# A helical minibinder against a winged helix-turn-helix regulator

An arginine projected from a helix of the target, a winged helix-turn-helix transcriptional regulator from Eubacteriales, into a cluster of glutamates on a 65-residue minibinder. All structures and outcomes described here came from computed models of the complex, not from measurements.

Target sequence: MKPEQTGHEPCGCSSDQLREKLPSTGEIQSVADAMRQLGDSSRLRIFWVLCHCEECVMGLSALVEMSSPAVSHHLRLLKSTGLIVSRRQGKEMYYRAADTEAARVLHHTIEQLAALSCPGEEEEA

Starting binder: GYEEFVRRVGIDEDDFIEAKQEVMLLMQAGASEDAVMAVVREIADELKQEALIDYFRDFYRRENA

Predicted structure:
Amino acid sequence: MKPEQTGHEPCGCSSDQLREKLPSTGEIQSVADAMRQLGDSSRLRIFWVLCHCEECVMGLSALVEMSSPAVSHHLRLLKSTGLIVSRRQGKEMYYRAADTEAARVLHHTIEQLAALSCPGEEEEA
Amino acid sequence: GYEEFVRRVGIDEDDFIEAKQEVMLLMQAGASEDAVMAVVREIADELKQEALIDYFRDFYRRENA
């Protein structure tokens, strides 16, 4: 019988190091929630726009060519995960991406993934 | 009007204005009372303010009377 005392046997030490590096349960849940919210193309587009400017529902509705109730629904979902914030200005509510590291990372991730999905696809070259 | 309700119930004024905005947009799009109230119940649960349910039911009925 071969003992499993190979160099791989000390996975316990590696497992302890990995356990220390693991995001907390709350951190992982927050990431999962954000990814789930951004797994809708309309919500993704709205979030991306709000990373670049501040807009009200009517302005967003025109920009993304969606009905105002649908935009309002997506904004509520994005706000519930903390990815965007709102501010009242006069008689209008304005929205923008939250000034947090999570929102910035997701914004950059969206742009990187979009670039990957059409690399040489245009390949036509 | 709504200021007294907001203060009495303890809802953040901006949260209330956003809820009303969503309700108004649904009504303008022709949503039924059932559809509007389904959304209101979601908002009430998120904000932990069940008083919104009666408020917006009354609001809907007055606007469509």

That arginine, target R76, met E22 from binder helix 2 and E42, I43 and E46 from helix 3. One end of helix 2 lay against the target's strands, at S86, R88, M93 and Y95, and the other reached V57, S68 and P69. Below, residues numbered 57 or higher are the target's, and the rest are the binder's. Each round began from the parent, the best design up to that point.

## Around R76 and the strands

Round 1 combined L26I and I43E, and the variant was a worse predicted binder than the parent. L26 had rested on P69 and I43 on R76, whereas their replacements only grazed them. Glutamate formed no salt bridge despite the nearby arginine.

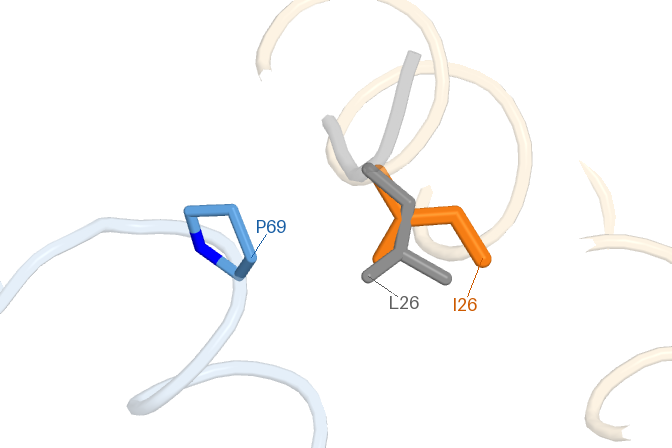
L26I beside target P69, with the old side chain gray, the new one orange and target residues blue. Throughout, dashed lines are the polar contacts of just the one model drawn; the text counts only contacts that most of the models share.

Round 2, D14Q with I43M, brought a loss of predicted affinity. Q14 traded the salt bridge to R88 for a hydrogen bond to the S86 backbone, while M43 still lay against R76. The lost charge pair may have mattered, but neither change was tested alone.

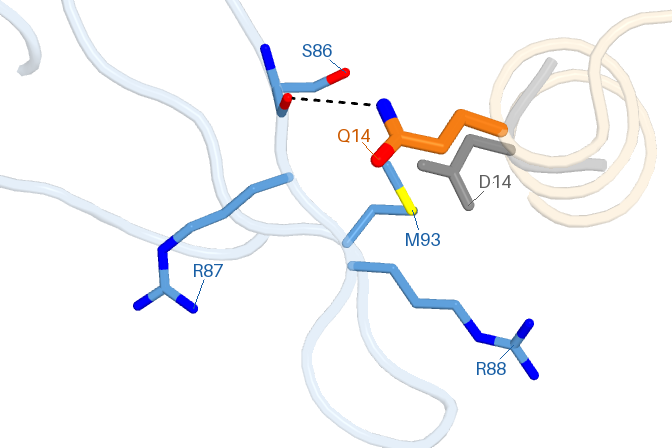
D14Q with target S86, R87, R88 and M93.

With I17S and E46D in round 3, modelled binding dropped. Serine hydrogen-bonded to R88 but gave up isoleucine's packing against R88 and M93. The shorter D46 kept its salt bridge to R76 but no longer packed there, suggesting that polar links could not replace close nonpolar contact.

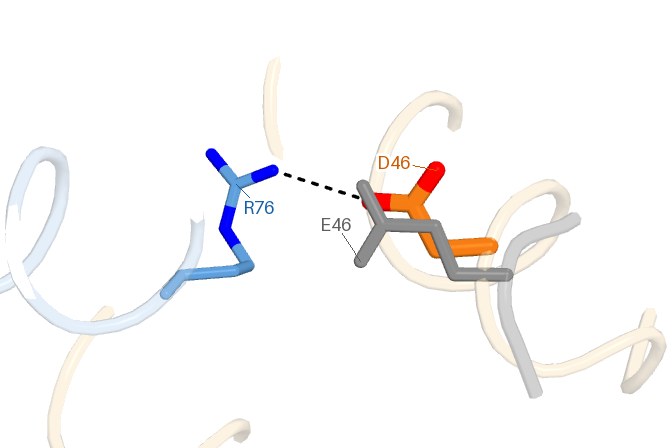
E46D beside target R76.

In round 4, the I17F and I43Y variant was a far worse predicted binder than the parent. Aromatic rings replaced the isoleucines that had met R88, M93 and R76. Crowding was possible, but the binder could not be placed reliably, so no new contacts could explain the result.

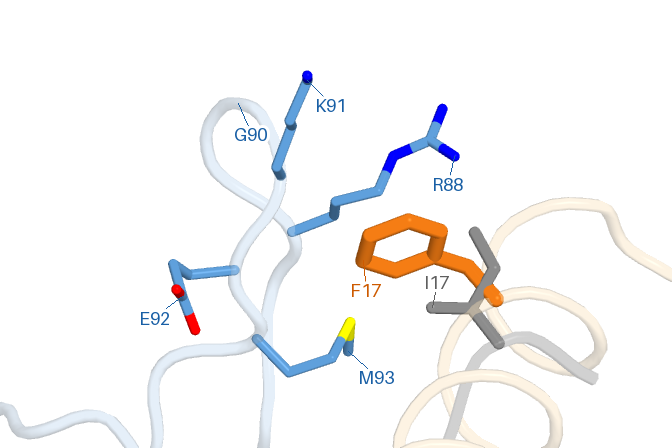
I17F near target R88, K91, E92 and M93.

Round 5, I17L with L26F, left predicted affinity about level, and the parent was retained. L17 kept R88 but lost M93, F26 covered P69 as leucine had, and E22 added packing against R76. Small gains and losses may have cancelled.

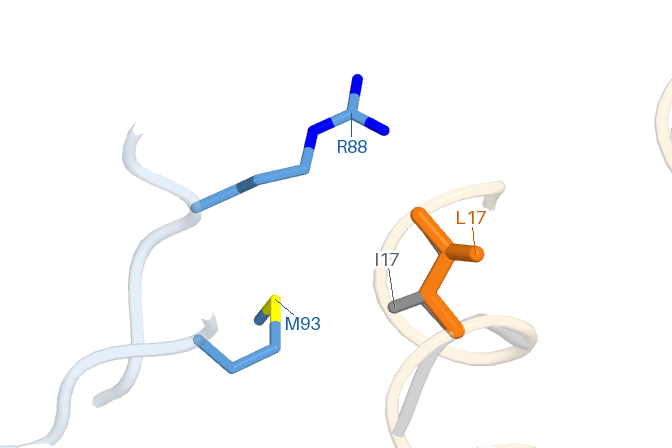
I17L with target R88 and M93.

## The helical surface from V57 to R76

Given L25V and E46M in round 6, computed binding fell. The smaller valine held S68 and P69 but no longer reached V57, and methionine lay along R76 without glutamate's salt bridge. Elsewhere, D14 lost its salt bridge to R88 and E18 its hydrogen bond to Y95.

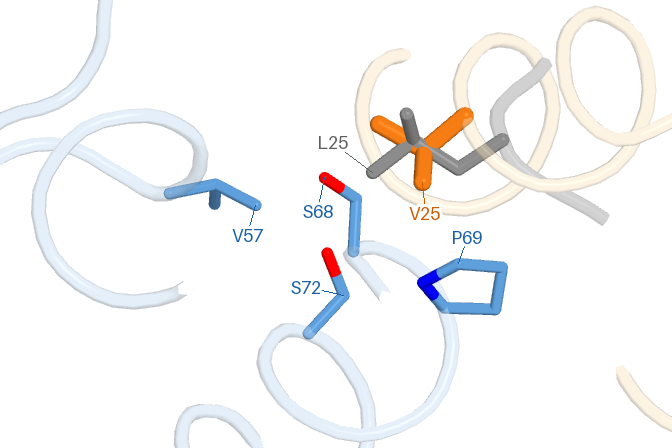
L25V among target V57, S68, P69 and S72.

Round 7 paired E22H with E46D, giving a much poorer predicted binder than the parent. E22 had touched S72, and both glutamates had formed salt bridges with R76. The variant's placement was uncertain, but a bulky, mostly neutral histidine would plausibly partner an arginine poorly.

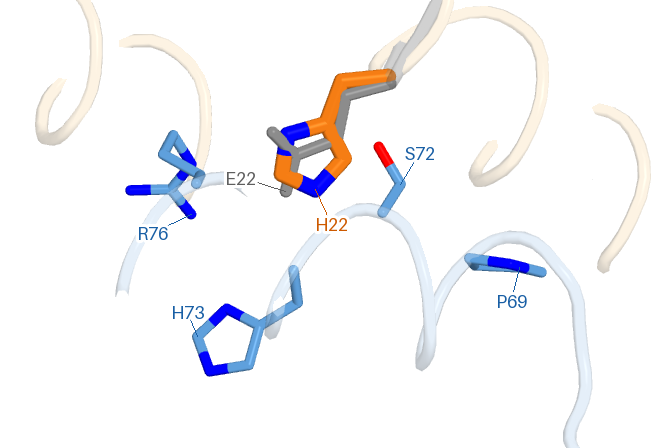
E22H laid onto the parent's pose, with target P69, S72, H73 and R76.

Round 8, Q21A with L25F, produced a large loss of predicted affinity. Q21 had touched V57 and hydrogen-bonded to Y95, a bond alanine's side chain cannot make. Phenylalanine may also have overfilled leucine's place against V57, S68 and P69, although no dependable model emerged to show it.

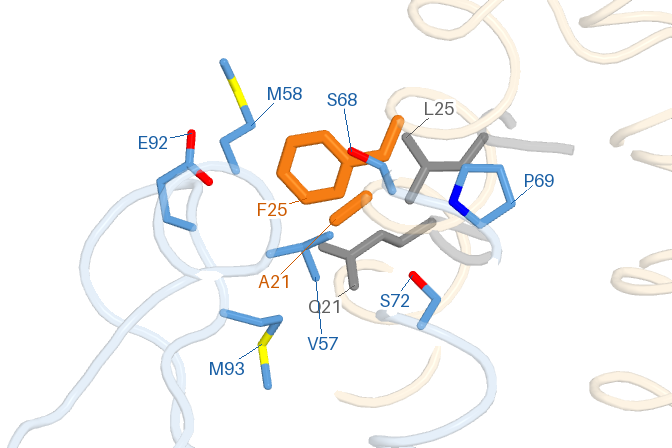
L25F and Q21A near target V57, S68, P69 and M93.

With L25I and E46M in round 9, predicted binding rose, and both changes were carried forward. I25 retained V57, S68 and P69, M46 kept packing against R76 without the salt bridge, and Q21 gained contact with M93.

Rounds 6 and 9 differed only at position 25, which isolated isoleucine's advantage over valine. Its extra carbon probably helped by reaching V57. Whether E46M itself helped remained unknown.

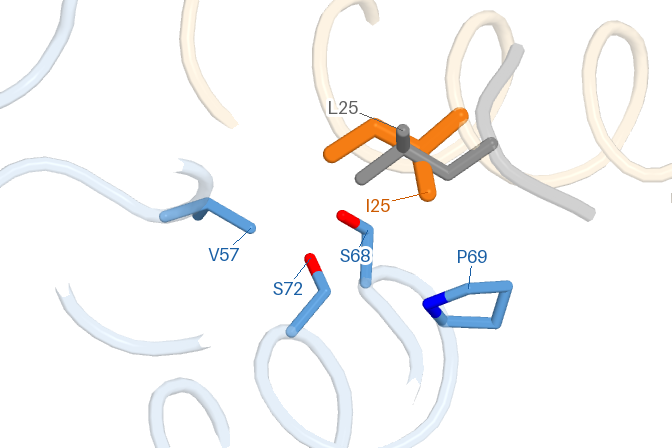
L25I among target V57, S68, P69 and S72.

## Along binder helix 2

In round 10, the I17Q and E22H variant was a far weaker predicted binder than the parent, and it had no credible docked position. A polar amide replaced the hydrocarbon against R88 and M93, while histidine again removed an acid paired with R76. Either could have contributed.

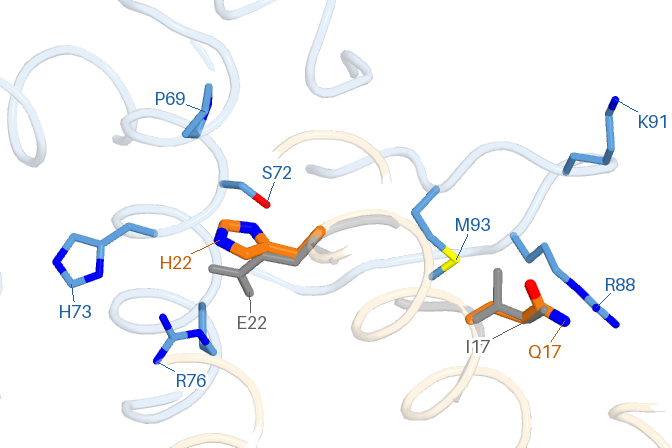
E22H and I17Q laid onto the parent's pose, with target S72, R76, R88 and M93.

Round 11, D14N with D15W, yielded a gain in predicted affinity, and this variant became the parent. N14 gave up the salt bridge to R88 and merely brushed K79. D15 had hardly reached K79 in the previous parent, whereas W15 lay against K79 and S80. A broad indole ring can cover the hydrocarbon part of a lysine, which may have outweighed the lost charge pair.

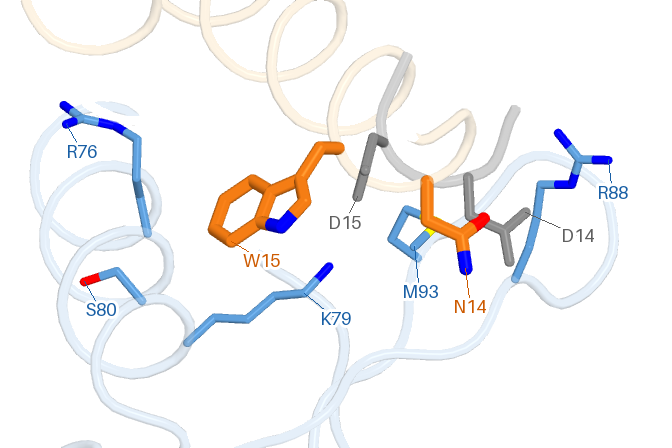
D15W and D14N near target K79, S80, R88 and M93.

Given Q21W and E22R in round 12, modelled binding dropped steeply. Q21 had packed against M93 and bonded to Y95, and E22 had paired with R76. The new arrangement was unresolved, but a large ring in glutamine's place and a positive charge facing R76 were both plausible causes.

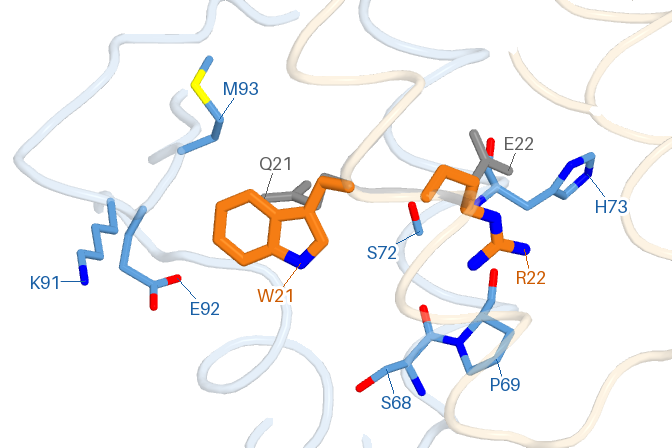
Q21W and E22R laid onto the parent's pose, with target P69, S72, H73 and M93.

## The polar network from Y95 to R76

Round 13 introduced E18D and E42K, making a far worse predicted binder than the parent. E18 had linked K79, S86 and Y95 and touched M93, while E42 had formed a salt bridge with R76. Lysine might have repelled that arginine, but the model was too uncertain to separate this from the shortening at position 18.

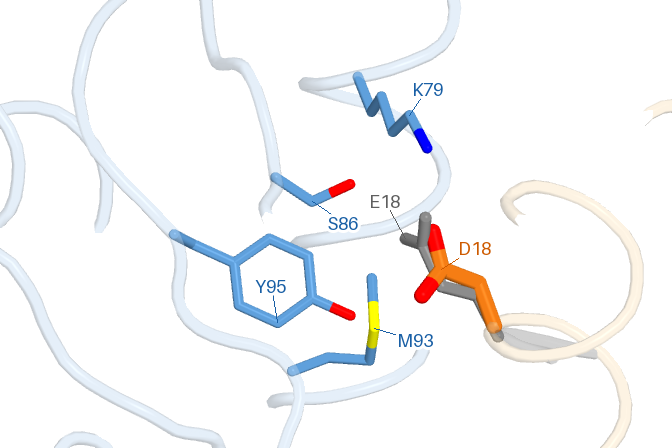
E18D laid onto the parent's pose, with target K79, S86, M93 and Y95.

Round 14, E13D with E22Q, led to a large loss of predicted affinity and no trustworthy placement. By then E13 only skimmed R88, whereas E22 still held its salt bridge to R76. Glutamine has nearly glutamate's shape without its charge, so neutralizing position 22 was the likelier cause.

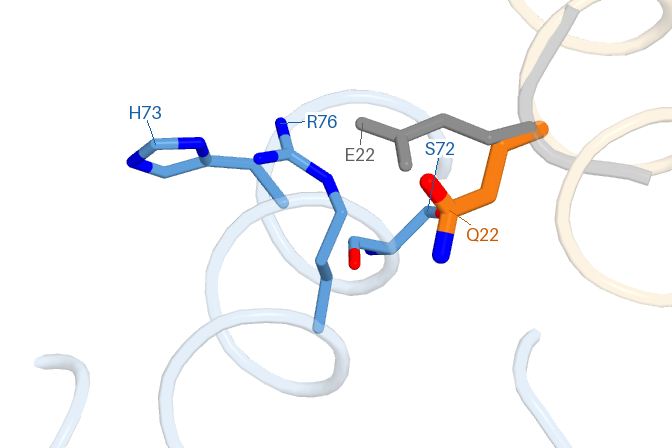
E22Q laid onto the parent's pose, with target S72, H73 and R76.

With I17L and Q21M in round 15, computed binding fell sharply, leaving the new contacts undefined. I17 had covered R88 and M93, but leucine had been tolerated there in round 5, in a different background. Suspicion therefore fell more on methionine, which lacks the amide that Q21 offered to Y95.

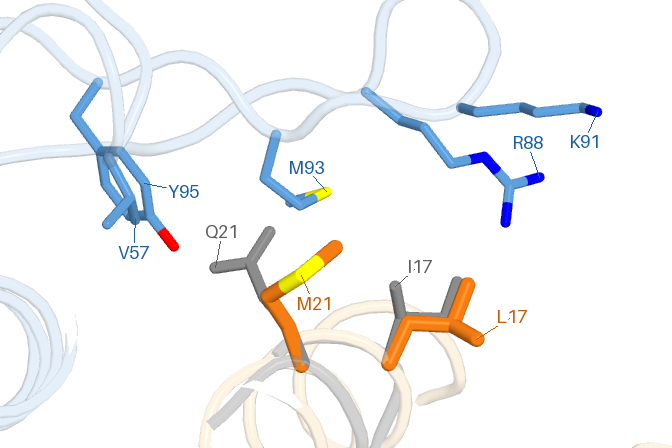
Q21M and I17L laid onto the parent's pose, with target V57, R88, M93 and Y95.

In round 16, the I17F and E18D variant was a better predicted binder than the parent, and both changes were kept. F17 lay against R88 and M93, as isoleucine had. D18 gave up packing against K79 and M93 but preserved the K79 salt bridge and the hydrogen bonds to S86 and Y95. N14 and Q21 gained hydrogen bonds to the backbones of S86 and M93, respectively, perhaps because the shorter acid let the helix settle closer.

Each change had earlier appeared in a large predicted loss, in round 4 or 13. Their partners then, I43Y and E42K, may have been responsible, or F17 and D18 may have needed each other.

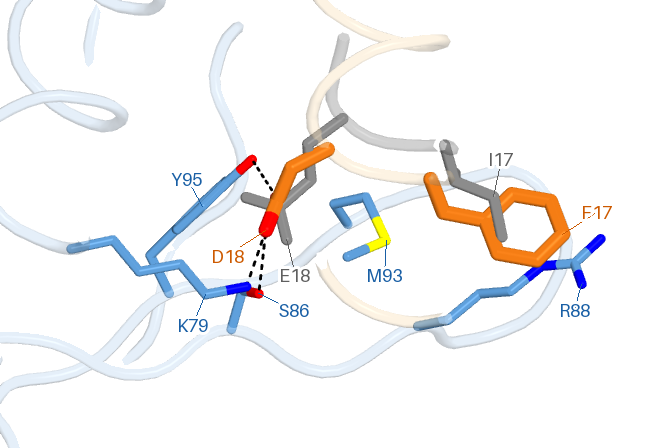
E18D and I17F with target K79, S86, R88, M93 and Y95.

## The whole interface

The best design carried D14N, D15W, I17F, E18D, L25I and E46M. It was predicted to bind far better than the starting design, with a confidently modelled interface.

Final binder: GYEEFVRRVGIDENWFFDAKQEVMILMQAGASEDAVMAVVREIADMLKQEALIDYFRDFYRRENA

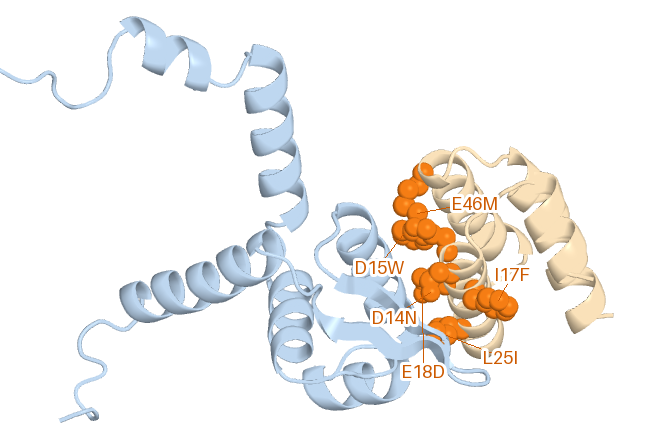
The final complex, with the target pale blue, the binder pale orange and side chains that differ from the start as orange spheres.

The predictions favored a polar center on binder helix 2: an acid at 18 for K79, S86 and Y95, glutamine at 21 for Y95 and M93, and glutamate at 22 for R76. Around it, they favored nonpolar packing, with tryptophan at 15 against K79 and S80, phenylalanine at 17 (alongside D18) against R88 and M93, isoleucine at 25 reaching V57, and leucine at 26 on P69. On helix 3, R76 was best served by an acid at 42 and nonpolar side chains at 43 and 46, while position 14 could do without its charge.

The predictions disfavored variants that removed the charge at 22, replaced the amide at 21, put positive charges near R76, made 17 polar, shortened 25 to valine or enlarged it to phenylalanine, or replaced I43. Because the changes came in pairs, most of these single-position preferences remained inferences.